# Designing a Binder for a Tryptophan-Rich, Positively Charged Face

How do you grip a protein surface that is greasy and charged at once? Peptidase P60 from Rhizobium, the target here, poses that problem. The site studied mixes large aromatic side chains, which favor nonpolar partners, with lysines and arginines, which favor negative charge. It also has exposed backbone, which wants hydrogen bonds whatever side chain sits above it.

The binder is a small protein of 64 residues. Everything below is computed: the structures are models, and each gain or loss is a forecast shift in binding, not one observed at the bench.

Target sequence: MSAAGERIVAVAETWIGTPYRHQGATRGIGCDCIGLIRGIWRELYGEEPEPVAPYAPDWAERGGEDRLLVAGIRLFGPALGVGQMQPGDLLLFRWRPDTMVKHAGILAGPSHFIHAYEQMAVTRSVLVPSWRRKIAAVHRFPTARDEGQSPASK

Starting binder sequence: MSDISSISLDQIKVVEQGEISGLVFIDENGEVVLLPFPPIPSVKDMSDEEFRAFVEKVYEKNEA

Predicted starting complex, target first:
């Protein structure tokens, strides 16, 4: 695991126990699956990656486009192959190949990921075969060497 | 995880998120497992025997 990946996992682990809250992005108070990723990004880079407008619980299905998949490419660049995934990488999930991406998490080790799931707090879960089959995209957070850290307030 | 039948039914929780439901339990290594399944409206109304069969079915599909 790279030094950047170790830091990302360490940040994600500080979120474990955060209650699930629609549109939340605050460690210890509440977050949803997107809010966890936004919170990690904010800790790494000092700002949220983009403004977030209010959204309904079925947000991923609105507008007829795969909004989370598109945002992953926009913010992180082209997706990596599943065989390239490393701890610290963003995992995007879809229920079936013909559905939109609807869930996200952070690979925390070779067989575990950290995610926010409704009716649960942020938790580290085993990346069982069914979850592995649902991975639609893998993205790597920018490294300090390639993009540097740009905290909003530092 | 070696055998789902070794896990007591009262240690298995059902959670729901839109189009994905899950069975949640702690495995023999102390790790959280969430087994996803398509939502079934009557899961909360199952008898213990029905629920045990359902849990085994979800586990088998997860391992496939």
């Amino acid at each position: 695991m790279s030094a950047a990946g170790e830091r990302i996992v360490a940040v994600a682990e500080t979120w474990i126990g955060t209650p699930y809250r629609h549109q939340g992005a605050t460690r210890g108070i509440g977050c949803d699956c997107i809010g966890l990723i936004r919170g990690i990004w904010r800790e790494l880079y000092g700002e949220e990656p983009e403004p977030v407008a209010p959204y309904a619980p079925d947000w991923a299905e609105r507008g007829g486009e795969d909004r989370l998949l598109v945002a992953g490419i926009r913010l992180f660049g082209p997706a990596l192959g599943v065989g390239q995934m490393q701890p610290g990488d963003l995992l995007l999930f879809r229920w079936r190949p013909d559905t939109m991406v609807k869930h996200a998490g952070i690979l925390a080790g070779p067989s575990h990921f950290i995610h926010a799931y409704e009716q649960m707090a942020v938790t580290r879960s085993v990346l069982v075969p069914s979850w592995r089959r649902k991975i639609a995209a893998v993205h790597r957070f920018p490294t300090a060497r390639d993009e540097g850290q740009s905290p909003a307030s530092k | 995880m070696s055998d789902i039948s070794s896990i007591s039914l009262d240690q298995i929780k059902v959670v729901e998120q839109g189009e994905i439901s899950g069975l949640v339990f702690i495995d023999e290594n102390g790790e959280v497992v969430l087994l996803p399944f398509p939502p079934i409206p009557s899961v909360k109304d199952m008898s213990d025997e029905e629920f045990r069969a359902f849990v085994e079915k979800v586990y088998e599909k997860n391992e496939a």

In the starting model, the binder's third strand carries much of the contact. V32 pairs backbone to backbone with the target's V126, while L34 and P36 lie against the target's W131. Loop residue I20 meets the target's W95, and the binder's C-terminal helix reaches the target's S130 and R133. Each variant below is made from the parent, the best design so far.

## The W95 loop, the helix end and the central strand

Problem: I20 sits in a binder loop and E60 in the C-terminal helix. What happens with I20M and E60K together?

Solution: The variant is predicted to bind about as well as the parent, which stays unchanged. M20 keeps both of I20's interactions, contact with the target's W95 and a backbone hydrogen bond to its Y117. Position 60 has no steady target contact with either side chain. Trading one nonpolar side chain for another probably changes little here.

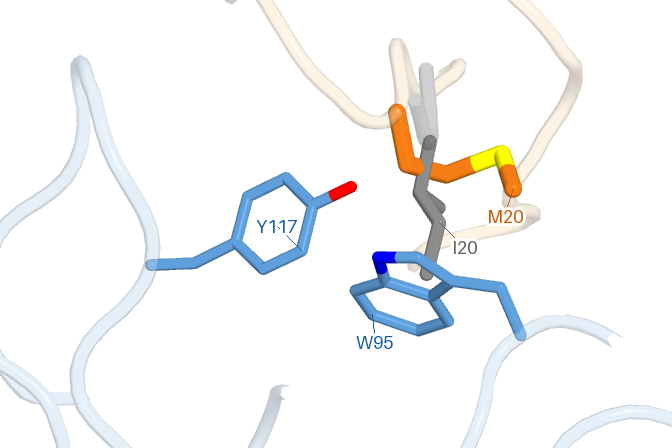
Close-up of I20M near the target's W95 and Y117, with the old side chain in gray, the new one in orange and the target residues in blue. Throughout, dashed lines are the polar contacts of just the one model drawn; the description keeps to bonds found in a majority of the models.

Problem: E63 lies near the end of the same helix. Does a long, uncharged side chain suit this spot, as in E63M?

Solution: E63M is expected to be a much stronger binder, and it becomes the new parent. E63 made only marginal contact with the target's P129, whereas M63 rests against V128. The likely reason is polarity: a nonpolar side chain suits these nonpolar neighbors better than a charged one. P36 loses its contact with the target's S130, evidently without undoing the gain.

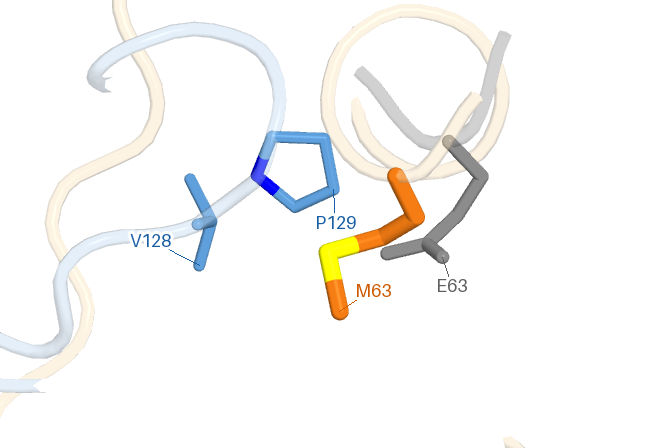
Close-up of E63M near the target's V128 and P129.

Problem: G18 is in a loop, and L34 is in the middle of the third strand. What do G18K and L34I do as a pair?

Solution: The pair is predicted to bind better, and both swaps carry forward. I34 keeps L34's contacts with the target's Y117 and W131 and its backbone hydrogen bond to W131, but gives up M120. K18, like G18, has no steady target contact. These contacts don't explain the gain, and nothing here separates the two swaps.

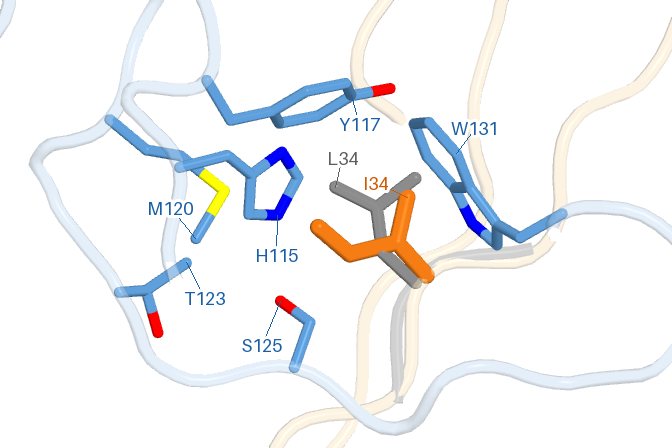
Close-up of L34I near the target's H115, Y117, M120, T123, S125 and W131.

## The segment facing Q119

Problem: K13 is on the binder's first strand, and E16 is in the loop just after it. Can this stretch take K13A and E16R?

Solution: This variant is predicted to bind far worse, so the parent stands. In the parent, K13 has slight contact with the target's Q119 and M120, and E16 makes a backbone hydrogen bond to Q119. The variant's model gives no trustworthy placement, so there are no new contacts to compare and the cause stays open.

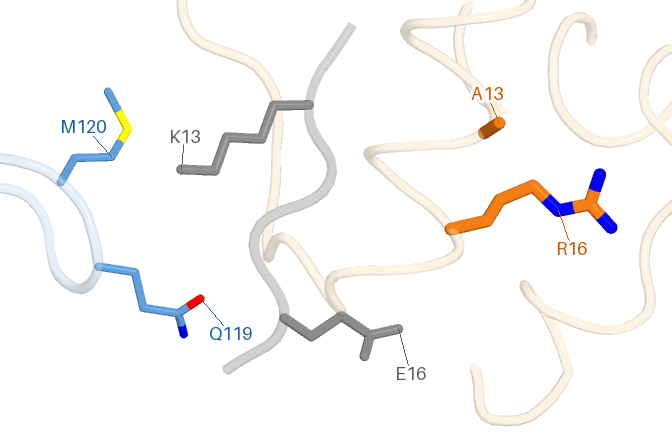
Close-up of E16R and K13A, laid onto the earlier design's pose, near the target's Q119 and M120.

Problem: What if position 16 becomes aromatic instead, with a second aromatic at the chain's last residue: E16Y and A64F?

Solution: The result is expected to be a far weaker binder, and neither swap is kept. E16 offers its backbone hydrogen bond to the target's Q119, while A64 only grazes P129 and R133. Again the variant cannot be placed reliably, so the loss cannot be traced to either residue.

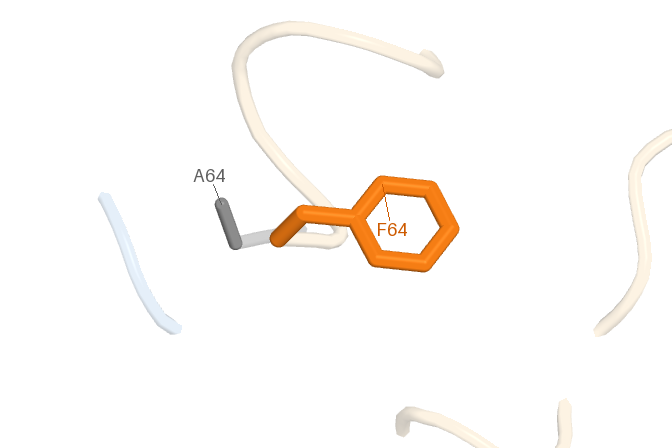
Close-up of A64F, with no target residue close enough to be drawn.

Problem: E16K puts a positive charge in the loop, while K61L removes one from the helix. Does the interface accept the exchange?

Solution: The variant is predicted to bind worse, and the parent is retained. Yet both backbone hydrogen bonds survive, from position 16 to the target's Q119 and from position 61 to its R133. The one listed loss is elsewhere, where E31 no longer touches the target's V126. That is thin evidence, and the contacts don't settle the cause.

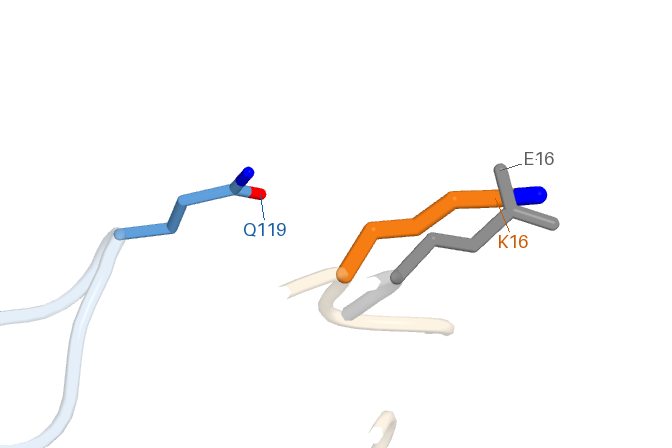
Close-up of E16K near the target's Q119.

## The strand edge at V126

Problem: Q17 is a loop residue, and V32 is on the third strand. Do Q17K, which adds charge, and V32T, which adds polarity, help?

Solution: Together they leave predicted binding about level, and the parent remains. K17 keeps Q17's contact with the target's E118 and adds a salt bridge to it. T32 preserves the backbone pairing with V126. The new charge pair may simply be worth little at this spot.

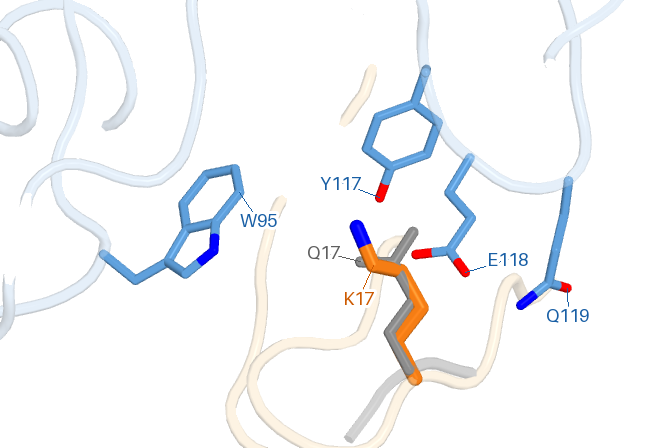
Close-up of Q17K near the target's W95, Y117, E118 and Q119.

Problem: V32T can also be paired with a swap on the helix, N62S. Does shortening the side chain at position 62 matter?

Solution: No clear change is predicted, so the parent holds its place. N62 has a backbone pairing with the target's S130, a further hydrogen bond to S130 and side-chain contact; S62 keeps only the pairing. T32 keeps its own pairing with V126. Elsewhere, P36 regains S130, Q17 loses E118, and the binder's E19 comes near the target's like-charged E61. The backbone pairings may matter more than these side chains.

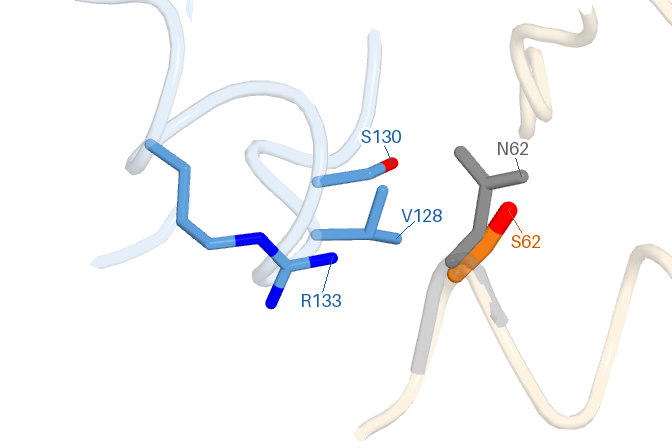
Close-up of N62S near the target's V128, S130 and R133.

Problem: V15I enlarges a nonpolar side chain on the first strand, and V32A trims one on the third. Does the combination shift the balance?

Solution: It is expected to bind about equally well, and neither swap moves forward. I15 holds V15's contacts with the target's Y117 and Q119 and adds M120. A32 still pairs with V126, though E31 loses its touch on that residue. The extra contact at M120 brings no visible advantage in this pair.

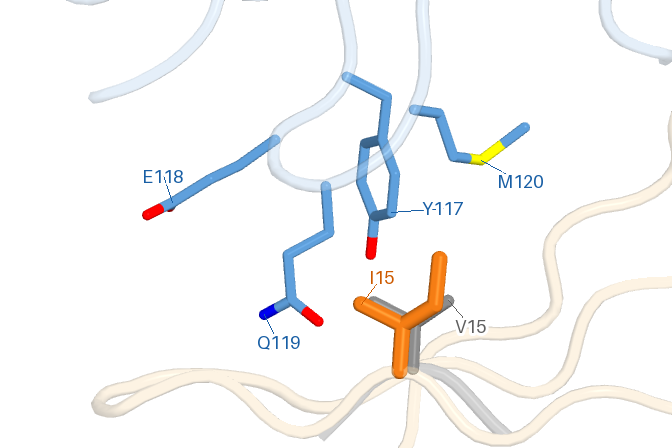
Close-up of V15I near the target's Y117, E118, Q119 and M120.

## The W131 face and the helix end

Problem: I34L restores the starting residue on the strand, while M63K puts a positive charge at the helix end. How do they fare together?

Solution: The variant is predicted to bind much worse, so I34 and M63 stay. L34 retains contact with the target's Y117 and W131, and the backbone hydrogen bond to W131. K63 loses V128 and keeps only a faint touch on P129. A charged side chain probably suits those nonpolar neighbors poorly, although I34L may share the blame. P36 gains S130 and E31 loses V126.

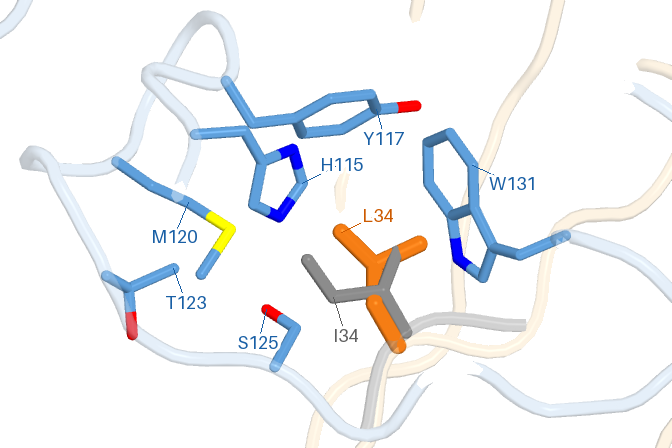
Close-up of I34L near the target's H115, Y117, M120, T123, S125 and W131.

Problem: S21 is on the second strand, and P36 is near the end of the third. Does a negative charge, P36E, work beside S21F?

Solution: Predicted binding is about the same, and the parent does not change. E36 keeps P36's contact with the target's W131 and adds a salt bridge to K134 and a hydrogen bond to Y117. F21 loses S21's slight contact with Y117, while Q17 gains a hydrogen bond to it. Opposite charges at position 36 match well on paper, but any benefit may be offset elsewhere.

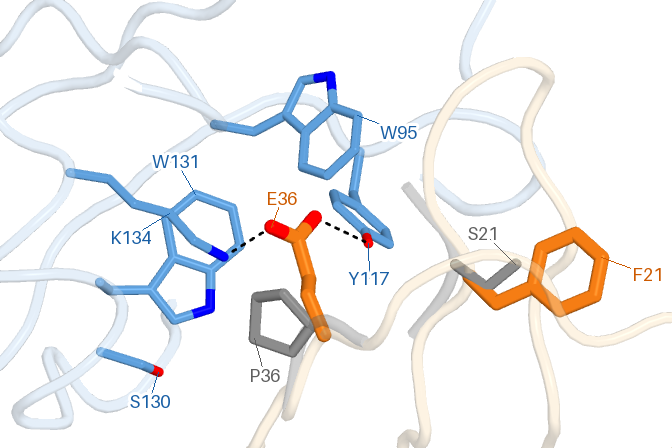
Close-up of P36E and S21F near the target's W95, Y117, S130, W131 and K134.

Problem: P36L tries a nonpolar side chain at the same strand position, alongside D27N on the second strand. Is that a better match?

Solution: This variant is expected to be a stronger binder, and both swaps join the parent. L36 keeps contact with the target's W131 and K134 and adds W95. A flexible nonpolar side chain plausibly suits two tryptophans. N27 touches V126 as lightly as D27 did, but its share of the gain is untested. K13 also gains a side-chain hydrogen bond to the backbone of Q119, while E31 loses a salt bridge with R124.

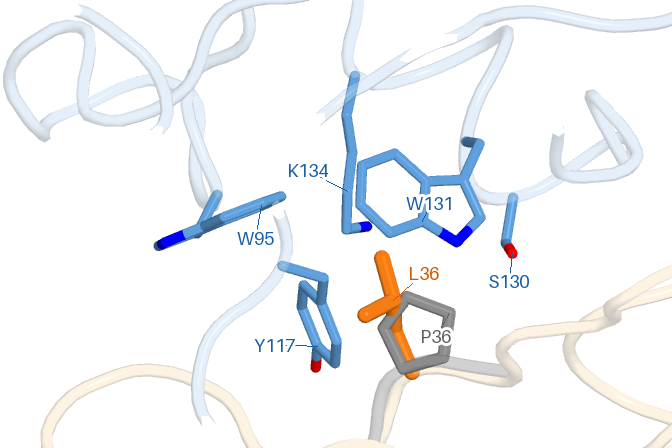
Close-up of P36L near the target's W95, Y117, S130, W131 and K134.

## Around Y117, S130 and R96

Problem: V15E adds a negative charge to the first strand, and E19A removes one from the loop. Does it matter where the charge sits?

Solution: The variant is predicted to bind worse, and the parent is kept. E15 touches the target's Y117 and M120 but loses Q119. A19 gives up E19's salt bridges with R96 and K102, leaving a backbone hydrogen bond to R96. Charge placed against Y117 and M120 is a plausible cost, but the two swaps are not separated.

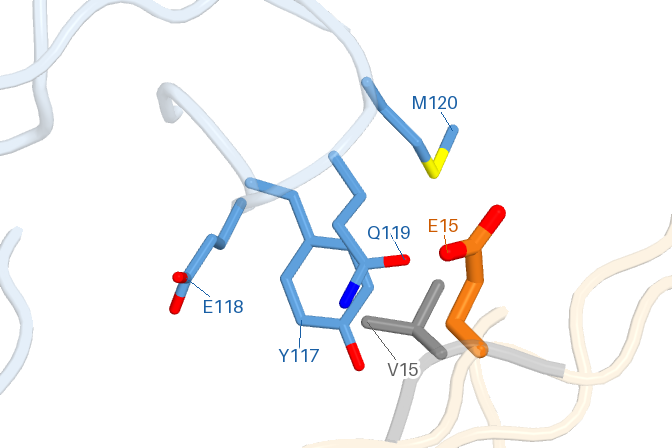
Close-up of V15E near the target's Y117, E118, Q119 and M120.

Problem: Position 62 on the helix can be tested by itself with N62T. Does the asparagine earn its place?

Solution: On its own, N62T is predicted to make no real difference, and N62 remains. T62 keeps the backbone pairing with the target's S130 and the side-chain contact, losing only the additional hydrogen bond. That extra bond seems to contribute little here.

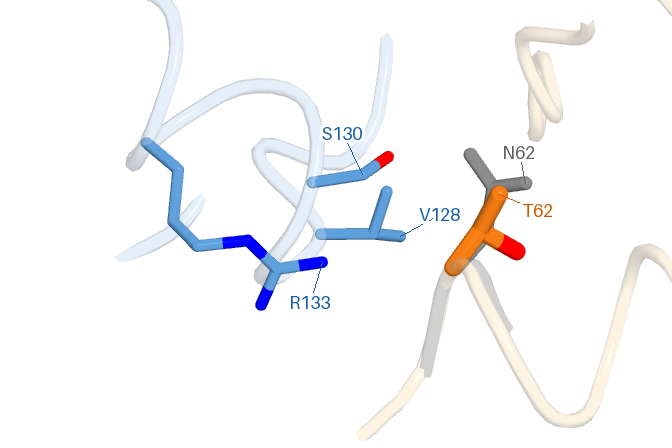
Close-up of N62T near the target's V128, S130 and R133.

Problem: V32E places a charge on the third strand, and M63I shortens the nonpolar side chain at the helix end. Can the interface absorb both?

Solution: It appears so: predicted binding is nearly unchanged, and the parent is not replaced. E32 keeps the backbone pairing with the target's V126 and adds hydrogen bonds to T123 and S125. I63 loses V128 and only brushes P129. The new polar contacts may compensate for the lost nonpolar one, but this pair cannot prove it.

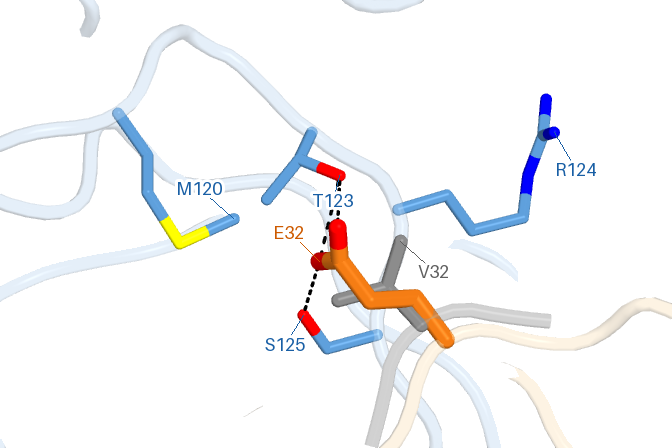
Close-up of V32E near the target's M120, T123, R124 and S125.

Problem: E19H replaces the loop's negative charge with a histidine, and K61N changes the helix. How much rests on E19's charge?

Solution: The variant is expected to bind about as well, and the parent carries on. H19 drops the salt bridges with the target's R96 and K102 and instead contacts E61, with a hydrogen bond. N61 keeps the backbone hydrogen bond to R133. The new partner may make up for the old ones.

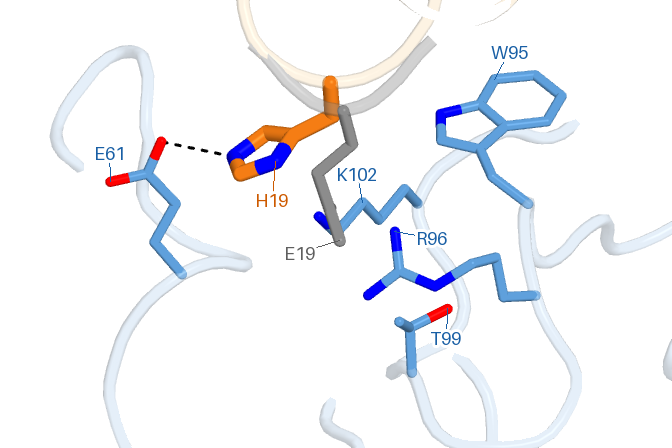
Close-up of E19H near the target's E61, W95, R96, T99 and K102.

## Back to the Q119 segment and the W95 loop

Problem: K13Q removes a charge but stays polar, and I34L again restores the starting strand residue. Is the combination tolerated?

Solution: It is predicted to bind far worse, so both parent residues stay. In the parent, K13's side chain hydrogen-bonds to the backbone of the target's Q119, and I34 touches Y117 and W131. The variant has no dependable modelled placement, leaving its contacts and the cause of the loss unknown.

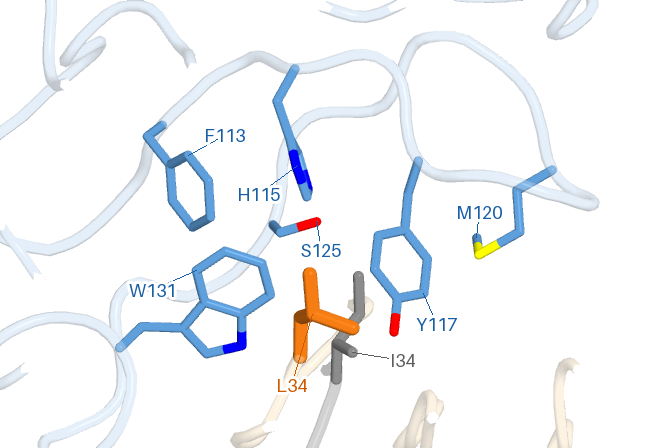
Close-up of I34L, laid onto the earlier design's pose, near the target's F113, H115, Y117, M120, S125 and W131.

Problem: I20M can now be tried alone in the improved parent. Does methionine do more for the loop in this setting?

Solution: Predicted binding is again about the same, and I20 stays. Both side chains contact the target's W95. Either nonpolar shape seems to serve.

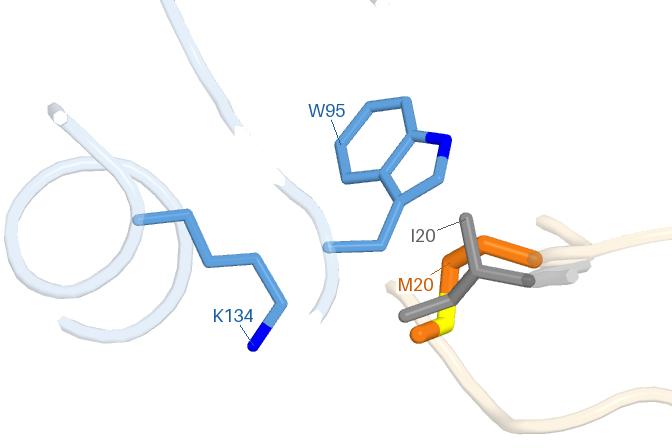
Close-up of I20M near the target's W95 and K134.

Problem: Do two conservative nonpolar swaps, V15I and I20M, add up to something together?

Solution: No shift is predicted, and the parent keeps V15 and I20. I15 adds M120 to the contacts with the target's Y117 and Q119, and M20 still meets W95. Q17 gains contact with Y117, but K13 loses its hydrogen bond to the backbone of Q119. These small changes may cancel out.

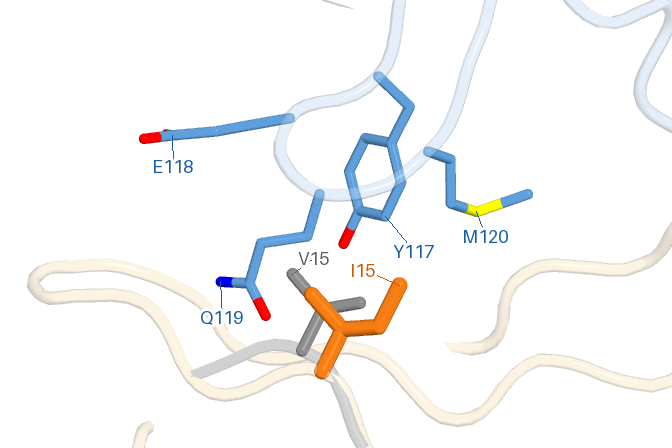
Close-up of V15I near the target's Y117, E118, Q119 and M120.

## The finished complex

The overall best design is the parent with G18K, D27N, L34I, P36L and E63M. It is predicted to bind far better than the starting design.

Final binder sequence: MSDISSISLDQIKVVEQKEISGLVFINENGEVVILLFPPIPSVKDMSDEEFRAFVEKVYEKNMA

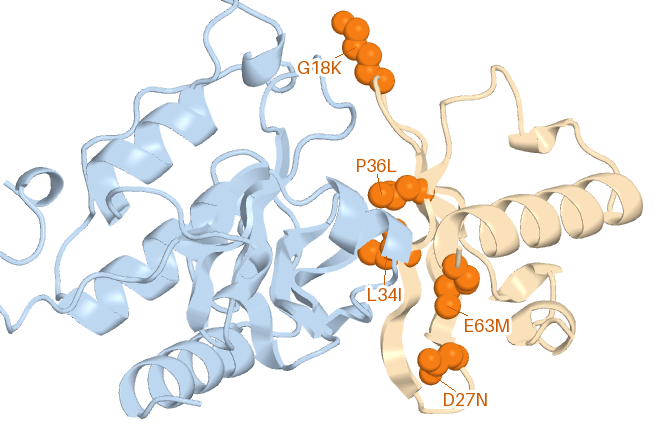
The whole final complex, with the target in pale blue, the binder in pale orange and the side chains that differ from the start as orange spheres.

## What this target wants from a binder

The predictions favor nonpolar side chains where the binder meets the target's aromatic and nonpolar patches. The clearest case is position 63, beside V128 and P129: methionine alone brings a large predicted gain over glutamate. Lysine there appears in a much weaker pair, while isoleucine appears in a neutral one. At position 36, leucine reaches both W95 and W131 and arrives with a predicted gain, shared with D27N. Glutamate, despite its salt bridge to K134, shows no net benefit in its pair.

Position 20 needs a nonpolar side chain for W95, and isoleucine and methionine look interchangeable. Position 15 accepts valine or isoleucine against Y117, while glutamate belongs to a weaker pair. Isoleucine is the safer choice at position 34, since both returns to leucine accompany large predicted losses, though always beside another swap.

At positions 32 and 62, the backbone pairings with V126 and S130 persist through every swap tried, and predicted binding barely moves. Side chains there look like places to adjust other properties. Position 19 is less certain: its salt bridges with R96 and K102 can be lost without a predicted penalty when histidine takes over, but alanine sits in a weaker pair.

The main caution concerns K13 and E16, which face Q119. Every variant that changes either one is predicted to bind worse, usually by a wide margin. Each also changes a second residue, so the blame is unproven, but the predictions favor leaving both alone. They also favor keeping charge away from V128 and P129, and not counting on a new salt bridge to improve binding by itself.